Designing an antibody against a NIPSNAP domain

A tryptophan stands out on one helix of this site, among small alanines and a glycine, with charged residues farther off. It belongs to a NIPSNAP domain-containing protein from Hyphomicrobiales, possibly shown here as just one domain. All structures and outcomes are model predictions, and experiments might tell a different story.

Target sequence: MYMRVTTFKVDPARLPELAQRVQDMKRLANVIPGLVSSHVAWRSDGHGTVVGIYESQERATAAVKRIQAMWGVMASLVTEAPRVDAYDVVAPMLAKD

Starting antibody Fv: VH: QVQLQESGPGLVAPSQSLSITCTVSGFSVSSYMFNWVRQPPGKGLEWLGMILWDDGDSYNSALKSRLSISKDNSKSQVFLKMNSLHTDDTARYYCARLKKSKIDYWGQGTTVTVSS VL: DIVLTQSPASLSASVGETVTITCRASGNVGTDLAWYQQKQGKSPQLLVYYGNKRADGVPSRFSGSGSGTQYSLKINSLQPDDFGSYYCQHFYNMPPTFGGGTKLEIK

H: and L: mark the antibody's heavy and light chains, each numbered sequentially, while target residues, such as that tryptophan, Trp71, have no prefix. Each variant makes one replacement in the current lead, the best design so far, and is compared with it.

Problem. H:Asp55, in CDR-H2, only grazes Gln68. Would changing H:aspartate 55 to proline help or hurt the predicted interaction?

Solution. Hurt, badly. The model finds no convincing way to dock the variant. Proline restricts the backbone and lacks an amide hydrogen, so it may distort the loop.

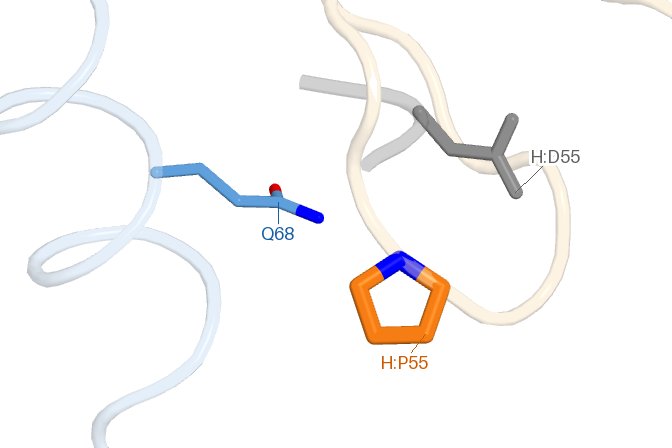
H:aspartate 55 to proline near Gln68, overlaid on the earlier pose, with the old side chain gray, the new one orange and target residues blue. Here and below, any dashes link polar atoms that lie close in one sampled model; the description keeps to bonds found in a majority of the models.

Problem. Next door, H:Asp54 hydrogen-bonds through its backbone to Gln68. Does changing H:aspartate 54 to threonine make a weaker or stronger partner?

Solution. Much weaker, the model predicts, and no reliable pose emerges. Aspartate often stabilizes turns, and branched threonine may disturb the shape that presents this backbone.

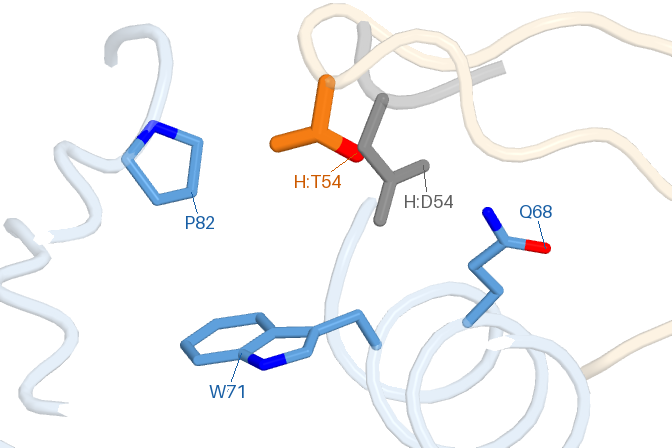
H:aspartate 54 to threonine, with Gln68, Trp71 and Pro82.

Problem. In CDR-L3, L:Tyr92 rests against Glu17 and Arg21, and its backbone hydrogen-bonds to Arg21. Is the binder improved by changing L:tyrosine 92 to leucine?

Solution. It appears not; predicted binding worsens. Leucine merely brushes Arg21, Val73 and Ser76. The backbone hydrogen bond disappears, which may be the real cost.

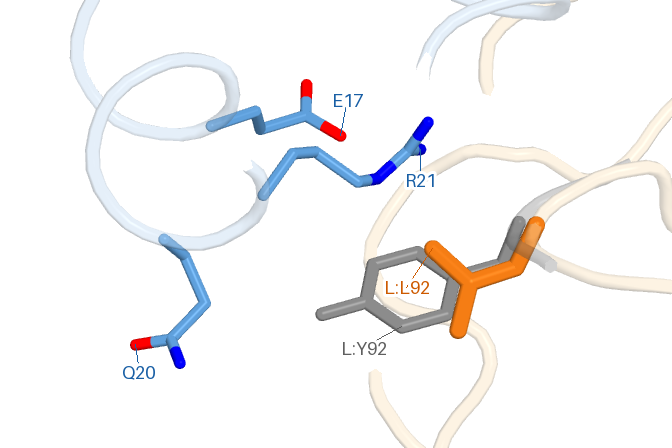
L:tyrosine 92 to leucine, with Glu17, Gln20 and Arg21.

Problem. H:Lys99, in CDR-H3, hardly reaches Thr79. Would changing H:lysine 99 to glutamine help or hurt?

Solution. Help, by prediction, and this variant becomes the current lead. Glutamine hydrogen-bonds to the backbone of Thr79. Its shorter, neutral side chain probably suits the exposed edge of this target loop.

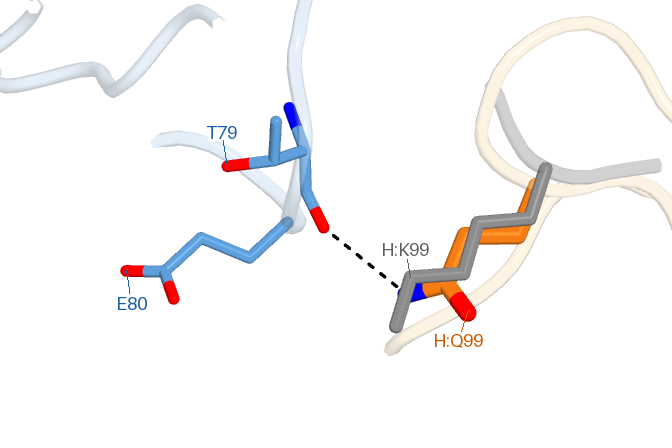
H:lysine 99 to glutamine, with Thr79 and Glu80.

Problem. H:Ser31, in CDR-H1, makes glancing contact with Ala81. Does changing H:serine 31 to isoleucine give a weaker or stronger partner?

Solution. Far weaker, according to the model. Isoleucine touches Ala81 just as lightly, so the contacts leave the loss unexplained.

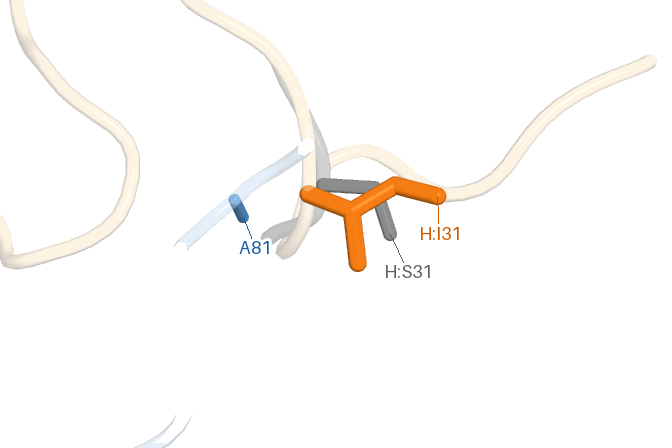
H:serine 31 to isoleucine beside Ala81.

Problem. H:Trp53, in CDR-H2, lies against Trp71, Ala75, Val78, Ala81 and Pro82. Is the binder improved by changing H:tryptophan 53 to aspartate?

Solution. It appears not; predicted binding falls sharply, with no dependable pose. A small charged group is presumably a poor substitute for a broad ring on this nonpolar patch.

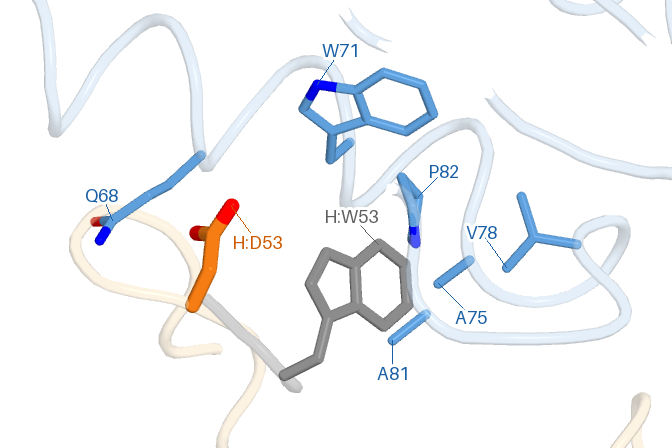
H:tryptophan 53 to aspartate, overlaid on the earlier pose, with Trp71, Ala75, Val78, Ala81 and Pro82.

Problem. H:Gly56, in the same loop, just skims Gln68. Would changing H:glycine 56 to arginine help or hurt?

Solution. Hurt severely, in the prediction. The variant cannot be placed with confidence. The loop may need glycine's backbone freedom, or lack room for a large side chain.

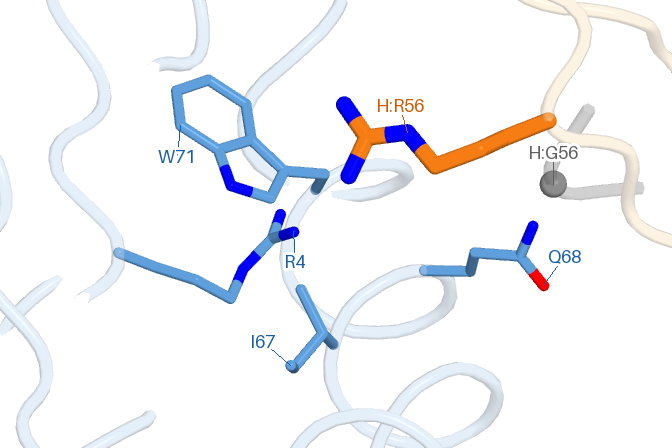
H:glycine 56 to arginine, with Arg4, Ile67, Gln68 and Trp71.

Problem. Return to H:Asp55 and its faint contact with Gln68. Does changing H:aspartate 55 to tyrosine make a weaker or stronger partner?

Solution. Apparently neither, as modelled, so the current lead stays. Tyrosine settles against Trp71, Pro82 and Val84 and hydrogen-bonds to the Pro82 backbone. But H:Trp53 loses Trp71, and H:Asp54 loses its bond to Gln68. Gains and losses seem to cancel.

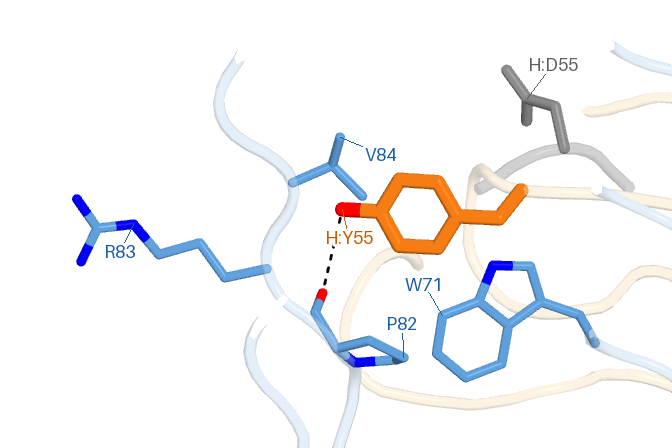
H:aspartate 55 to tyrosine, with the old binder overlaid on the new pose, near Trp71, Pro82 and Val84.

Problem. H:Trp53 covers the nonpolar patch from Trp71 to Pro82. Is the binder improved by changing H:tryptophan 53 to valine?

Solution. It appears not; expected binding drops steeply, and docking is uncertain. Valine is hydrophobic but probably too small to bridge the target's helix and loop.

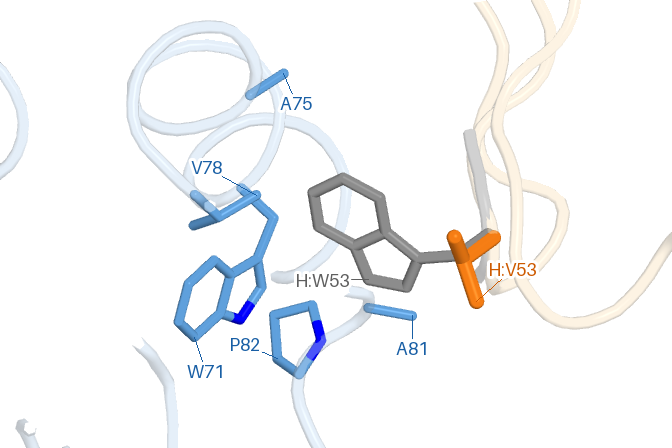
H:tryptophan 53 to valine, overlaid on the earlier pose, with Trp71, Ala75, Val78, Ala81 and Pro82.

Problem. In the current lead, L:Tyr92 holds Arg21 by a backbone hydrogen bond. Would changing L:tyrosine 92 to isoleucine help or hurt?

Solution. Neither, really, in the prediction, and tyrosine stays. Unlike leucine, isoleucine preserves that bond, and H:Ser101 gains one to Arg14. The backbone's position may matter more than the ring.

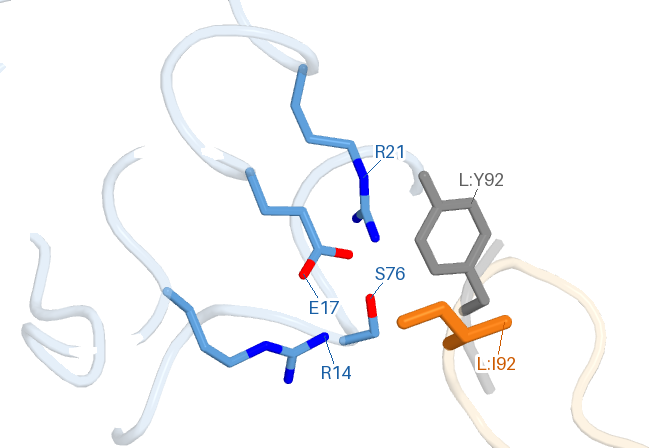
L:tyrosine 92 to isoleucine, with Arg14, Glu17, Arg21 and Ser76.

Problem. Consider again H:Trp53, spanning Trp71, Ala75, Val78, Ala81 and Pro82. Does changing H:tryptophan 53 to tyrosine give a weaker or stronger partner?

Solution. Apparently neither; predicted binding holds, and the current lead is kept. Tyrosine gives up Trp71 and Ala75 but covers Val78, Glu80, Ala81 and Pro82, while H:Asp54 now presses against Gln68. A flat aromatic face seems to be what counts.

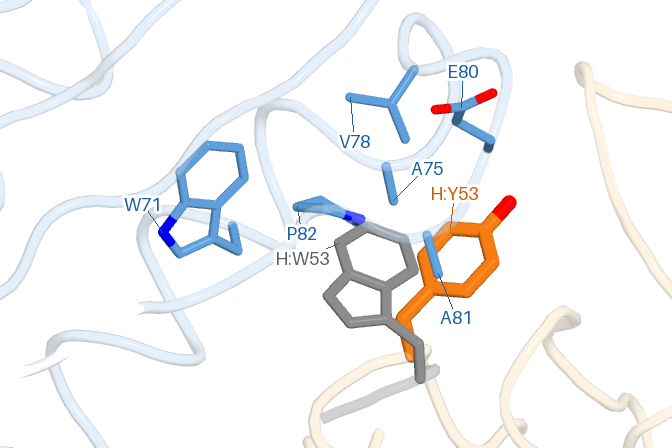
H:tryptophan 53 to tyrosine, with Trp71, Val78, Glu80, Ala81 and Pro82.

Problem. H:Asp54 still offers its backbone to Gln68. Is the binder improved by changing H:aspartate 54 to valine?

Solution. It appears not; modelled binding is much worse. Valine makes no consistent target contact, and H:Trp53 comes away from Trp71. Like threonine, valine branches close to the backbone and may reshape the loop.

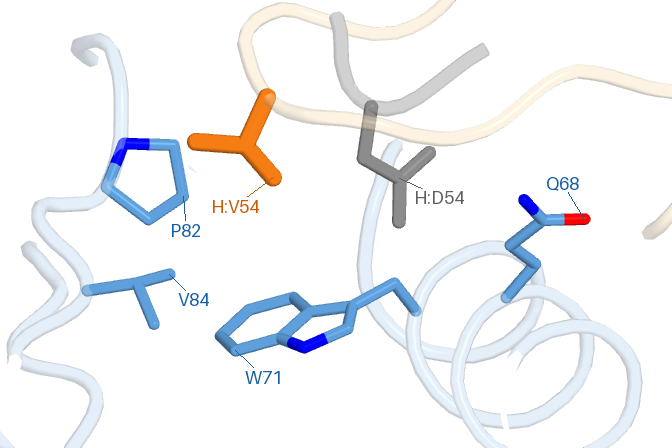
H:aspartate 54 to valine, with Gln68, Trp71, Pro82 and Val84.

Problem. L:Asp32, in CDR-L1, forms a salt bridge with Arg14 but also sits near the negative Glu17. Would changing L:aspartate 32 to asparagine help or hurt?

Solution. Help, the model predicts, and the replacement joins H:Gln99 in the current lead. Asparagine only brushes Arg14 and Ser76. Relief from repulsion by Glu17 plausibly outweighs the lost salt bridge.

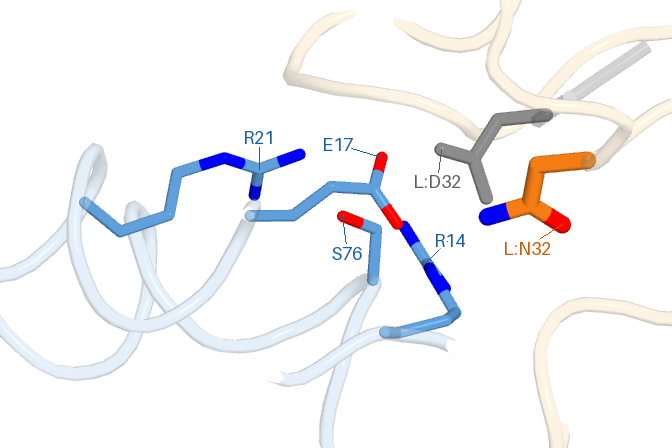
L:aspartate 32 to asparagine, with Arg14, Glu17, Arg21 and Ser76.

Problem. H:Ser58, in CDR-H2, has no lasting contact with the target. Does changing H:serine 58 to phenylalanine make a weaker or stronger partner?

Solution. Stronger, it appears from the prediction, and this too is carried forward. The ring lies on Ala69 and Gly72. These small residues probably leave a flat stretch of helix that phenylalanine can reach and serine cannot.

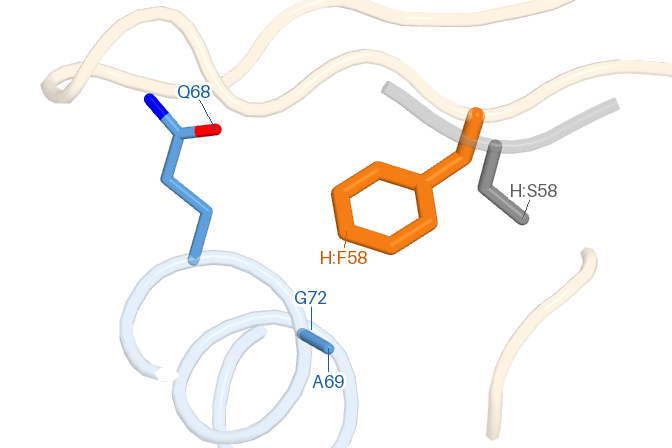
H:serine 58 to phenylalanine, with Gln68, Ala69 and Gly72.

Problem. L:Tyr92 now leans on Glu17, and its backbone hydrogen-bonds to Arg21 and Ser76. Is the binder improved by changing L:tyrosine 92 to alanine?

Solution. It appears not; predicted binding hardly changes, and tyrosine remains. Alanine loses the Glu17 contact but keeps both bonds, further suggesting that the backbone does the work here.

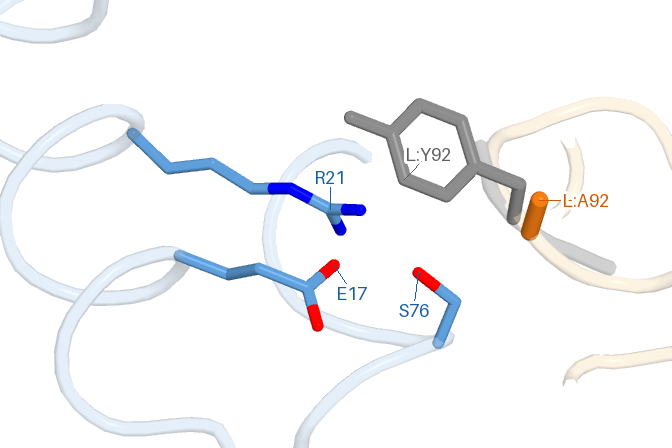
L:tyrosine 92 to alanine, with Glu17, Arg21 and Ser76.

Problem. H:Ser31 still lightly touches Ala81. Would changing H:serine 31 to glutamate help or hurt?

Solution. Neither, really, as computed, so serine stays. Glutamate makes the same faint contact. This edge position may prefer polar residues, though isoleucine was tried in an earlier lead and the contacts do not distinguish them.

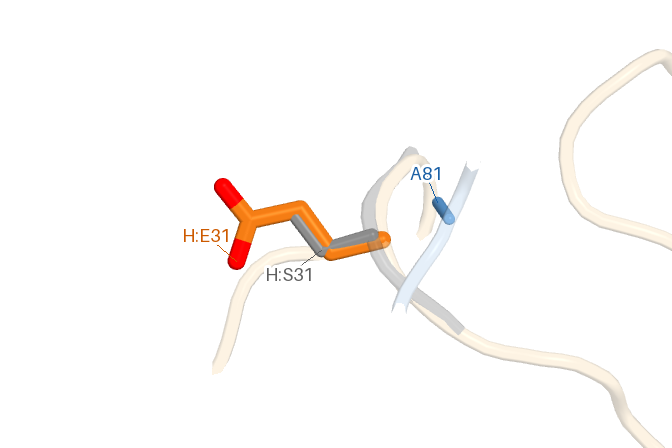
H:serine 31 to glutamate beside Ala81.

Problem. H:Trp53 continues to cover Trp71, Ala75, Val78, Ala81 and Pro82. Does changing H:tryptophan 53 to leucine give a weaker or stronger partner?

Solution. Much weaker, by prediction, with no trustworthy pose. Leucine is larger than valine but still lacks the flat face shared by tryptophan and tyrosine, so hydrophobicity alone seems insufficient.

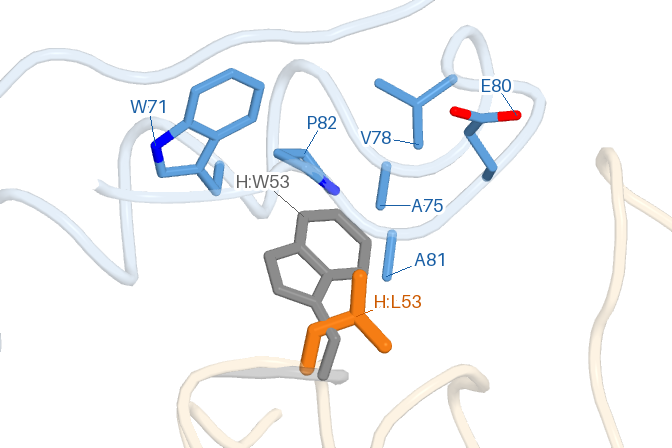
H:tryptophan 53 to leucine, overlaid on the earlier pose, with Trp71, Ala75, Val78, Ala81 and Pro82.

Problem. H:Gly56 remains barely within reach of Gln68. Is the binder improved by changing H:glycine 56 to leucine?

Solution. It appears not; predicted binding worsens greatly. Leucine meets Gln68 and Trp71, H:Trp53 reaches Glu80, H:Phe58 reaches Gln68, and L:Asn32 hydrogen-bonds to Glu17. Yet H:Trp53 loses Ala75, and H:Asp54 loses its bond to Gln68. As with arginine, a bulky side chain probably displaces the loop, and the new contacts do not compensate.

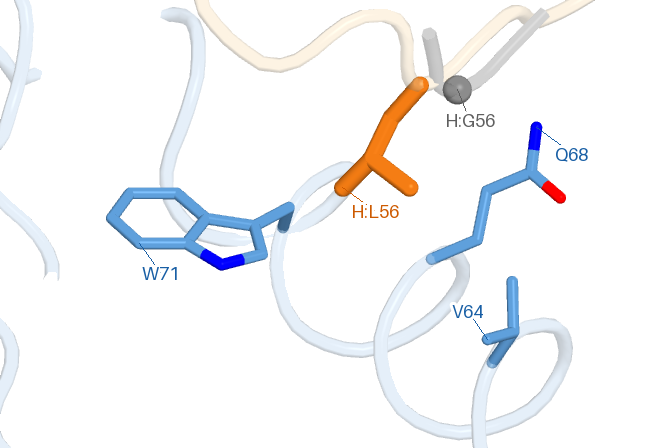
H:glycine 56 to leucine, with Val64, Gln68 and Trp71.

The best design overall carries H:lysine 99 to glutamine, L:aspartate 32 to asparagine and H:serine 58 to phenylalanine. It is predicted to bind far better than the start, with a confidently modelled interface, although the hydrogen bond from H:Gln99 is not evident in the final model.

Final sequence: VH: QVQLQESGPGLVAPSQSLSITCTVSGFSVSSYMFNWVRQPPGKGLEWLGMILWDDGDFYNSALKSRLSISKDNSKSQVFLKMNSLHTDDTARYYCARLQKSKIDYWGQGTTVTVSS VL: DIVLTQSPASLSASVGETVTITCRASGNVGTNLAWYQQKQGKSPQLLVYYGNKRADGVPSRFSGSGSGTQYSLKINSLQPDDFGSYYCQHFYNMPPTFGGGTKLEIK

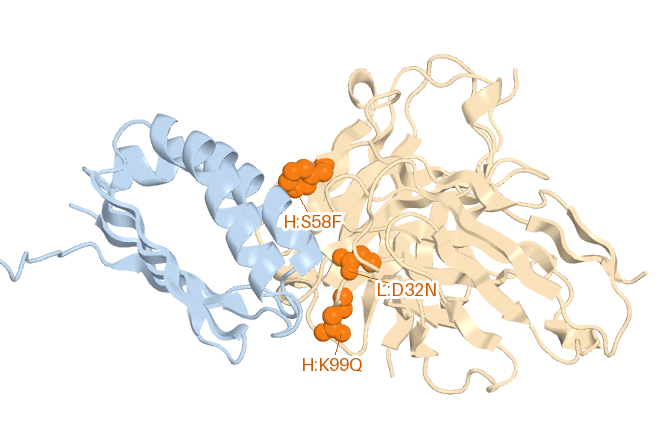
The final complex, with the target pale blue, the binder pale orange and the side chains that differ from the start as orange spheres.

What does this target want? The predictions favor an aromatic ring at H:53, tryptophan or tyrosine, on the patch around Val78, Ala81 and Pro82, and phenylalanine at H:58 over Ala69 and Gly72. H:Met33, H:Leu52 and L:Phe91 surround Ala75, L:Met94 meets Gly72, H:Lys100 rests on Thr79, and H:Ser101 bonds to the Ser76 backbone, though none of these was varied.

At the polar margins, the predictions favor neutral amides: glutamine at H:99 near Thr79 and asparagine at L:32 near Glu17. They also favor keeping H:Asp54, H:Gly56 and the backbone bond from L:92 to Arg21, which tyrosine, isoleucine and alanine all support. They argue against nonaromatic residues at H:53, threonine or valine at H:54, proline at H:55, bulk at H:56, isoleucine at H:31 and leucine at L:92.